# Substitutions in a nanobody against an anti-sigma factor antagonist

The target was an anti-sigma factor antagonist from Bacillota.

Target sequence: MEFKLESKNTDEFLVLYPMGELDVYNTKKFKEKSIKLYEKDKKDILFDCKELEYLDSTGLGSLIYILKEVEKNDNKIVIENLNPQIMKLFKITKLEDMFEIRG

Starting nanobody, numbered sequentially: QVQLQESGGGLVQAGGSLRLSCAASGFISSDNIGGWYRQAPGKEREFVAWILSVGIAKYADSVKGRFTISRDNAKNTVYLQMNSLKPEDTAVYYCARFEIISSAVKSYWGQGTQVTVSS

Co-folded model of the target and the binder:
């Protein structure tokens, strides 16, 4: 449905909840909001993808963009709860070497 | 129906260069991922590089700084420029395209092109 991004801070992470379909129509807003939230406290990011339904090449580009920004401050990105289709994409592209993937 | 055709492989001396091309025929969405993978005798196929439609690329550590992936969307072609080649780069190189359509990831693979680097 309509893409949404929710957020929550914990002691360790900025937790981000992408919901719906992350594609060309919303990746700019997604990147901008994620970076704005990150810059407030510059913590590691945890993407909880339980509600992420779809991710295309442009959506992947946005994740990599955010990763490069947080790596400037020696932070990392952890990704949880990828659906099986998205997980297959991550495995064949070796994105699991760039992001810490958790079940 | 998408078909991928590699070209540009061959025999080259260590330190030399080759440029691989991978043309796609048929319809594939413009938002695809182009990639190169390789398989040496007796080894599993391994990742070399990929490139997103927006131009962001990733490389295996073993080729970083020596290989460059690029794409020409108008020609529906992905390239791999291989410089400073080493005998360890000897392998069959396969191009790939990954297309995300609705709820599925579709993978397309070429037949492969041999690259042999002699010392």
């Amino acid at each position: 449905m309509e893409f949404k991004l929710e957020s929550k801070n914990t002691d360790e992470f900025l937790v981000l909840y992408p919901m719906g379909e992350l594609d060309v129509y919303n990746t700019k807003k997604f990147k901008e909001k994620s970076i704005k939230l990150y810059e407030k406290d510059k913590k590691d990011i945890l993407f909880d993808c339980k509600e992420l339904e779809y991710l295309d090449s442009t959506g992947l580009g946005s994740l990599i963009y955010i990763l490069k920004e947080v790596e400037k401050n020696d932070n990392k990105i952890v990704i949880e709860n990828l659906n099986p289709q998205i997980m297959k994409l991550f495995k064949i592209t070796k994105l699991e070497d760039m992001f810490e993937i958790r079940g | 129906q998408v078909q991928l055709q590699e070209s540009g492989g061959g025999l080259v001396q260590a330190g030399g260069s080759l440029r691989l091309s991978c043309a796609a025929s048929g319809f594939i969405s413009s938002d695809n991922i182009g990639g190169w993978y390789r398989q040496a005798p007796g080894k599993e196929r391994e990742f070399v590089a990929w490139i997103l439609s927006v131009g962001i690329a990733k490389y295996a550590d073993s080729v970083k700084g020596r290989f460059t992936i690029s794409r020409d969307n108008a020609k529906n072609t992905v390239y791999l420029q291989m410089n400073s080649l080493k005998p360890e780069d000897t392998a069959v190189y396969y191009c790939a395209r990954f297309e995300i359509i609705s709820s599925a990831v579709k993978s397309y693979w070429g037949q492969g092109t041999q690259v042999t680097v002699s010392s």

All structures and outcomes below came from computational prediction of the interface, not from measurement.

## I56L/S107I

Binder I56, in CDR2, lay against target G61 and I64, while S107, in CDR3, grazed target I92. With I56L/S107I, predicted binding suffered, and the starting design remained the parent sequence. No reliable pose emerged to explain why.

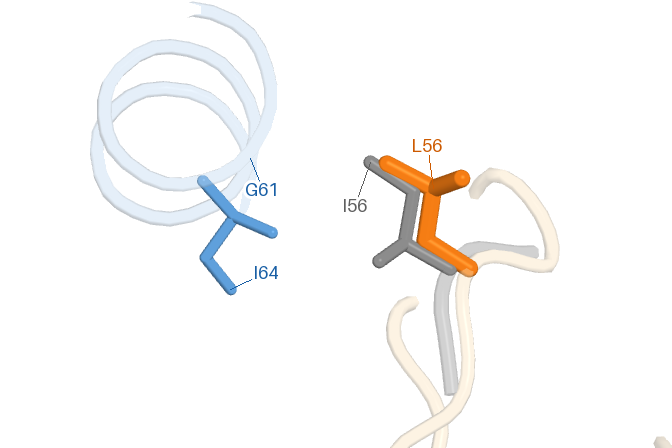
I56L overlaid on the parent pose near target G61 and I64, with the old side chain gray, the new orange and target residues blue. Dashes in these pictures mark polar contacts in a single prediction; the text counts only contacts that most of the models share.

## I33W/S53H/I56H

In CDR1, I33 lightly touched target S57, L60, L89 and T93. In CDR2, S53 hydrogen-bonded to target S57, and I56 met target G61 and I64. Once these substitutions were introduced, the predicted verdict was impaired binding. The candidate could not be placed confidently; three new rings may have crowded the interface.

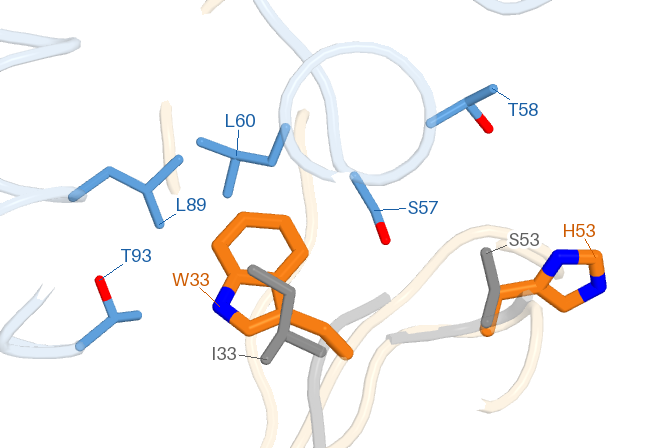
I33W/S53H overlaid on the parent pose near target S57, L60 and L89.

## S53R/V105K

Binder S53 hydrogen-bonded to target S57, and V105, in CDR3, rested on target Q85. Relative to the parent sequence, S53R/V105K seemed to leave modelled complex formation unaffected, and it was not kept. R53 lost the hydrogen bonds, suggesting they were not indispensable, while K105 still contacted target Q85.

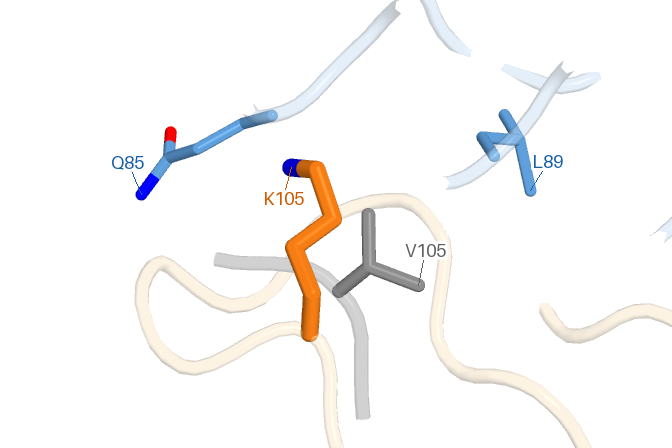
V105K beside target Q85 and L89.

## D31K/I100F

D31, in CDR1, hydrogen-bonded to target S57 but sat near the like charge of target D56. I100, in CDR3, contacted target Y54, D56 and L89. With D31K/I100F on the binder, predicted affinity increased, and this candidate became the parent sequence.

K31 lay against target D56 and formed a backbone hydrogen bond with target S57. F100 retained the isoleucine's partners and added target L55 and S57, while binder F98 gained target T93. Relief of repulsion and broader aromatic packing may both have helped.

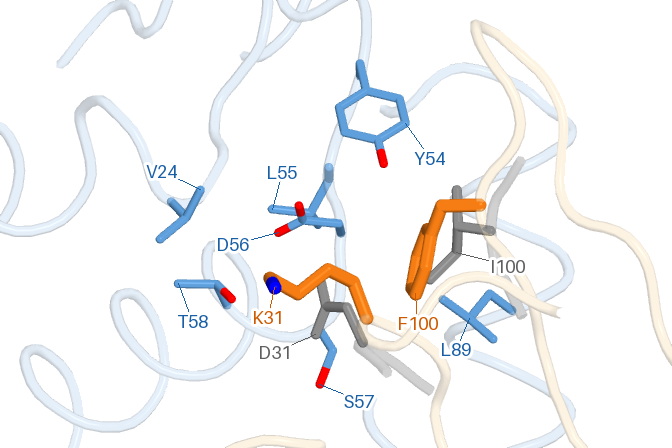
D31K/I100F among target Y54, L55, D56, S57 and L89.

## S30N/V54D

S30, in CDR1, had no stable target contact, and V54, in CDR2, only brushed target T58. In this mutant, predicted binding was preserved, and the parent sequence stood. N30 remained free, D54 grazed target G61, and binder K31 lost its backbone hydrogen bond. Both substituted positions appeared peripheral.

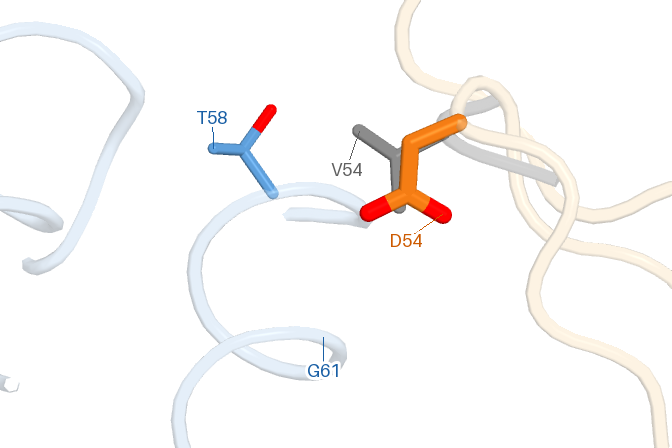
V54D near target T58 and G61.

## K31D/S103D

Binder K31 contacted target D56 and S57, while S103, in CDR3, skimmed target E53 and Q85. With K31D/S103D, computed binding suffered. D31 hydrogen-bonded to target S57 and T58 but again approached target D56, and D103 grazed only target Q85. Repulsion may have outweighed the added bonds.

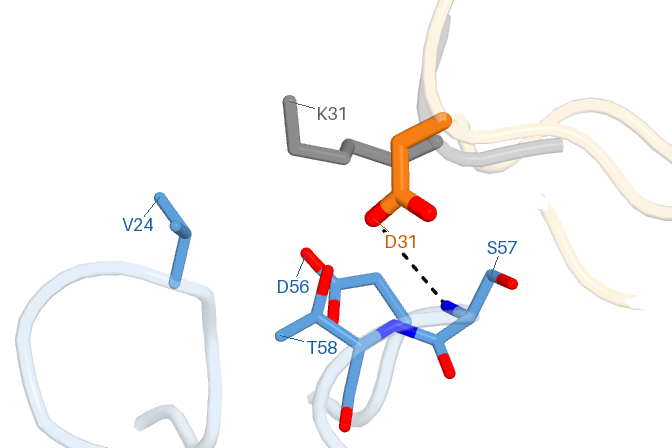
K31D beside target D56, S57 and T58.

## I56K/F100E

Binder I56 met target G61 and I64, and F100 covered target Y54 through S57 and L89. When I56K/F100E was introduced, the prediction was weaker binding. The nanobody adopted a different pose, with salt bridges from K56 to target D74 and from E100 to target K31. These apparently could not replace the original hydrophobic packing.

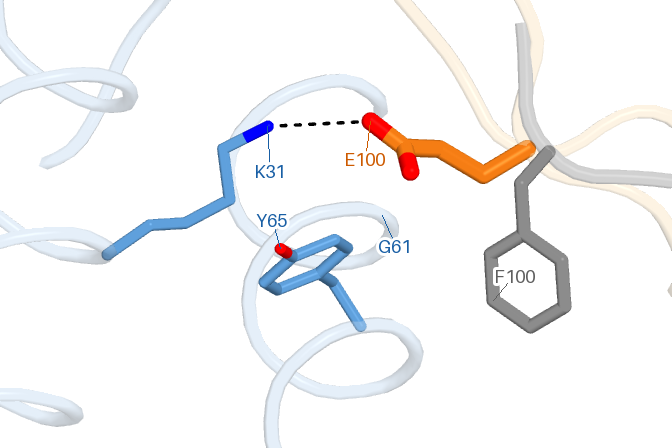
F100E near target K31, G61 and Y65, with the old binder overlaid on the new pose.

## W50S/L52T/V105S

W50, in CDR2, pressed against target I64, T93 and L95 and hydrogen-bonded to the T93 backbone. Binder L52 and V105 contacted target L60 and L89, respectively. Against the parent sequence, these substitutions seemed to strongly disfavor modelled complex formation.

S50 kept the hydrogen bond but lost target I64 and L95, T52 made only glancing contacts, and S105 hydrogen-bonded to target Q85. Small polar side chains probably left the hydrophobic surface poorly covered.

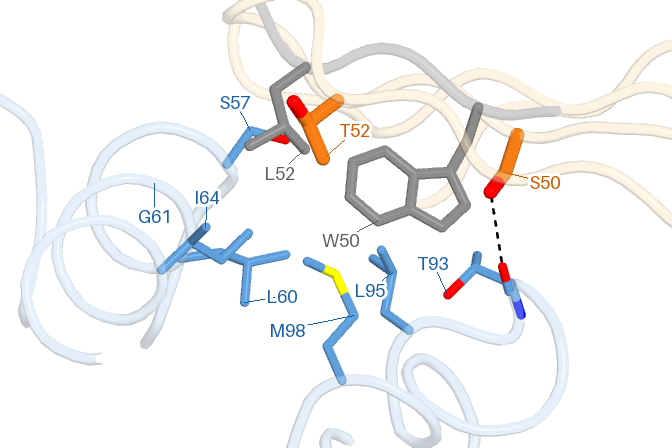
W50S/L52T facing target L60, I64, T93 and L95.

## S53Y/F100Y/S103T

Binder S53 hydrogen-bonded to target S57, F100 covered the target's Y54 loop and L89, and S103 skimmed target E53 and Q85. In this variant, predicted affinity decreased. Y53 kept only its backbone bond, and Y100 shifted toward target Q85 and I86, hydrogen-bonding to target E53 and Y54. Binder positions 98 and 100 both lost target L89, which may have been costly.

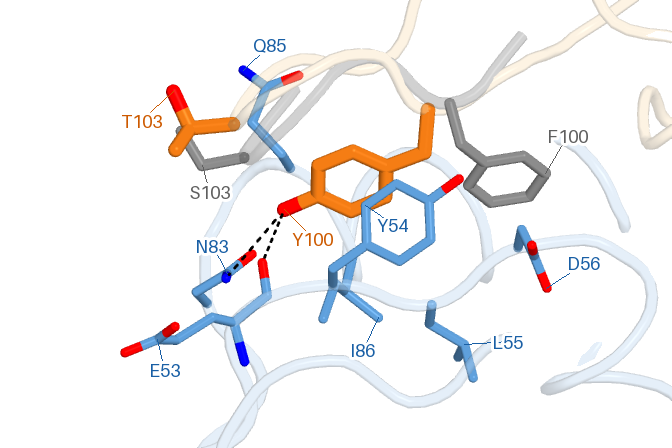
F100Y/S103T near target E53, Y54, Q85 and I86.

## S53Y/S103D

Binder S53 bonded to target S57 through both backbone and side chain, while S103 lay at the edge of target E53 and Q85. The mutant's predicted binding was diminished. Y53 lost the side-chain bond, and binder F98 lost target T93. Since S53R/V105K had tolerated losing the serine's bonds, tyrosine's bulk or the charge of D103 seemed likelier causes.

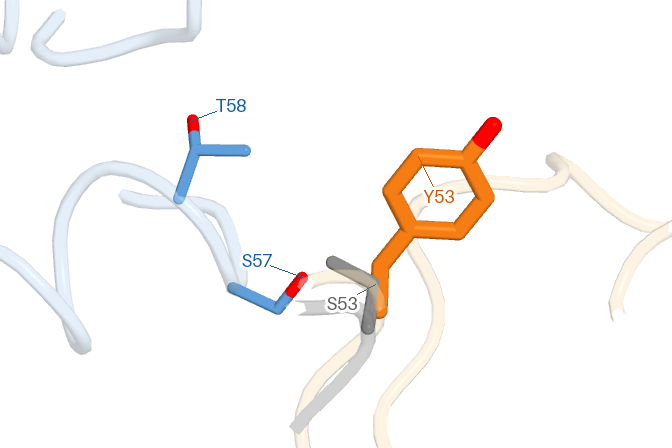
S53Y beside target S57 and T58.

## N32H/L52F/S103Q

N32, in CDR1, grazed target S57, L52 rested on target L60, and S103 brushed target E53 and Q85. Here, predicted binding suffered greatly. No dependable pose resulted, so crowding by F52 was only a possible explanation.

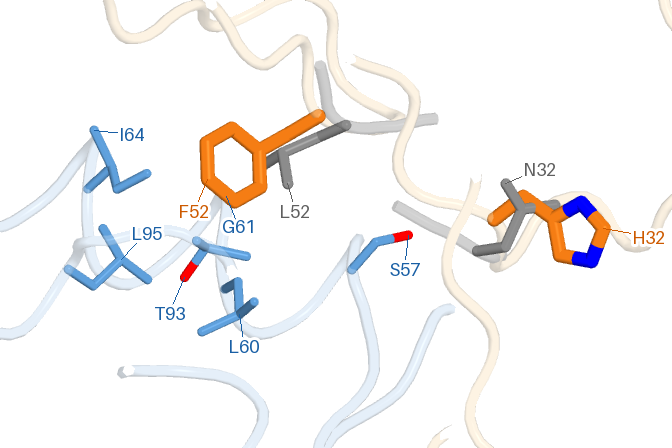
N32H/L52F near target S57, L60 and I64.

## K31V/L52W/V54Y

Binder K31 contacted target D56 and S57, L52 met target L60, and V54 grazed target T58. With these substitutions introduced, the computed verdict was severely impaired binding. The pose was uncertain, although a second setback involving an aromatic residue at binder position 52 suggested limited room there.

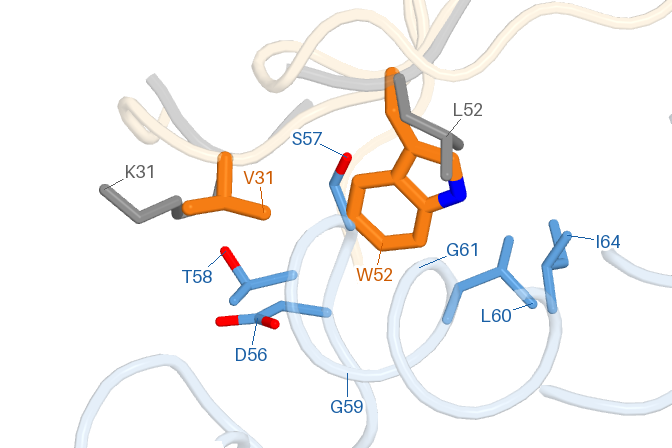
K31V/L52W overlaid on the parent pose near target D56, S57 and L60.

## K31D/F100E

Binder K31 and F100 both touched target D56 and S57. Relative to the parent sequence, K31D/F100E was predicted to strongly disfavor complex formation. New contacts could not be assigned reliably, but two carboxylates near target D56 would plausibly be repelled, compounding the loss of the ring.

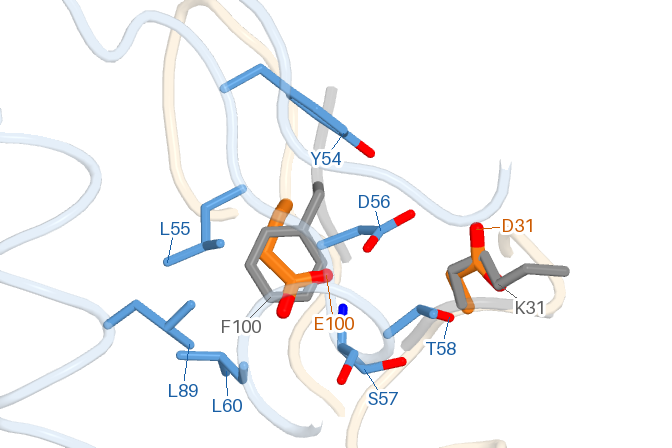
K31D/F100E near target Y54, D56 and L89.

## V54T/F100D

Binder V54 brushed target T58, while F100 spanned the target's Y54 loop and L89. With V54T/F100D on the binder, predicted affinity fell sharply. T54 settled against target T58, but D100 offered only a hydrogen bond to target Y54, and binder framework residue W109 lost target I92. Lost nonpolar packing was the likely cause.

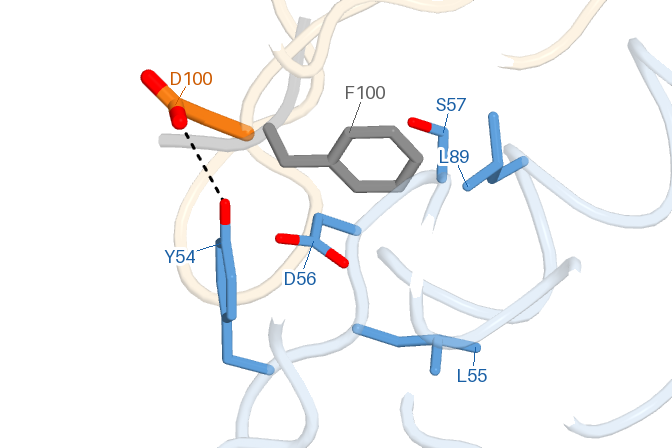
F100D beside target Y54, D56 and L89.

## N32D/S53E/F100E

Binder N32 grazed target S57, S53 hydrogen-bonded to it, and F100 covered the adjoining target loop. This mutant's computed binding was diminished. D32 and E53 scarcely reached target S57, and E100 held only target Y54. Added negative charge near target D56 probably aggravated the reduced packing.

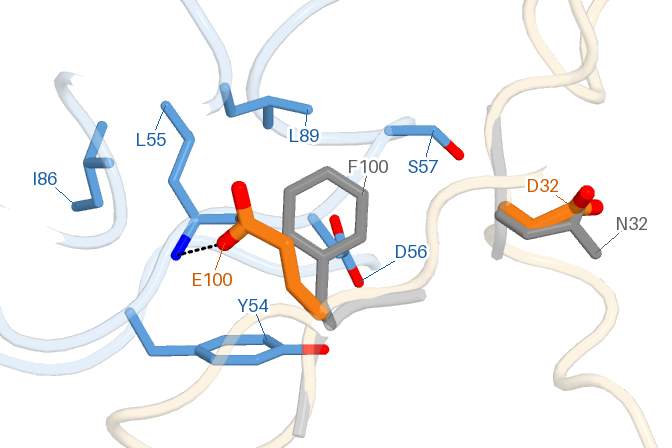
N32D/F100E near target Y54, D56 and S57.

## G34S/I56E/V105L

G34, in CDR1, had no stable target contact, I56 lay on target G61 and I64, and V105 touched target L89. With G34S/I56E/V105L, predicted binding improved, and the candidate became the parent sequence.

E56 stayed against target I64 and formed a salt bridge with target K68. L105 contacted target K88 and L89, its backbone hydrogen-bonding to target Q85. S34 made no steady contact, but binder N32 and I33 engaged target S57 more closely. Charge pairing and leucine's longer reach probably helped, although no substitution was tested alone.

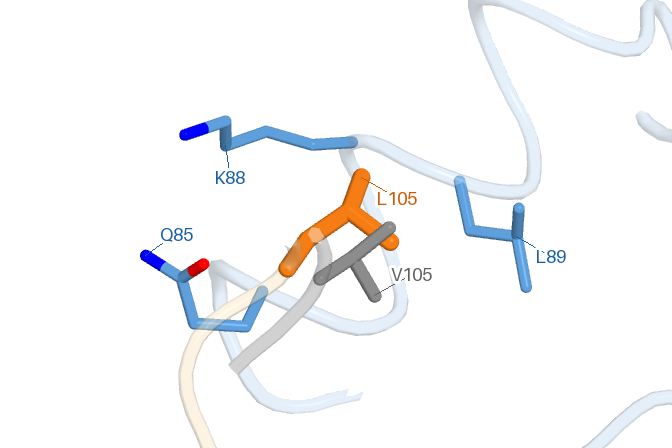
V105L beside target Q85, K88 and L89.

## W50R/L52N

Binder W50 and L52 together covered target L60, I64, T93 and L95. When W50R/L52N was introduced, the predicted verdict was greatly impaired binding. No trustworthy pose emerged; charged and polar replacements presumably suited this largely hydrophobic patch poorly.

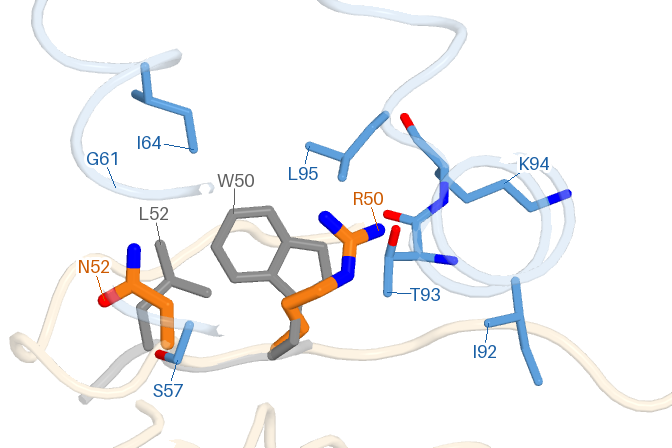
W50R/L52N overlaid on the parent pose near target I64, T93 and L95.

## D31K/G34S/I56E/I100F/V105L

The best design carried these five substitutions and was predicted to bind far better than the starting nanobody, with moderate confidence in its modelled interface.

Final sequence: QVQLQESGGGLVQAGGSLRLSCAASGFISSKNISGWYRQAPGKEREFVAWILSVGEAKYADSVKGRFTISRDNAKNTVYLQMNSLKPEDTAVYYCARFEFISSALKSYWGQGTQVTVSS

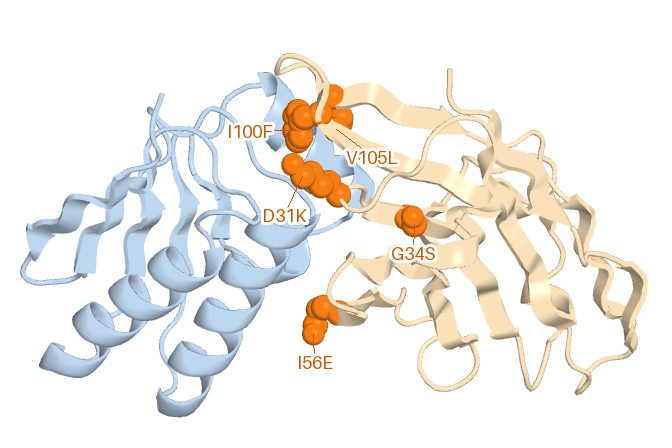
The final complex, with the target pale blue, the binder pale orange and substituted side chains as orange spheres.

The predictions favored a hydrophobic center on the binder: W50 and L52 over target L60, I64, T93 and L95; F98 against target L89, I92 and T93; and F100 and L105 around target L89, with the ring extending to target Y54 and L55. Around this center, they favored lysine at binder position 31 beside target D56, glutamate at 56 opposite target K68, and a small hydrogen-bonding serine at 53 next to target S57.

Because substitutions always came in groups, the cautions were inferences. The predictions argued against acidic residues at binder positions 31 and 100, aromatic bulk at 52 or 53, and polar replacements for W50 and L52.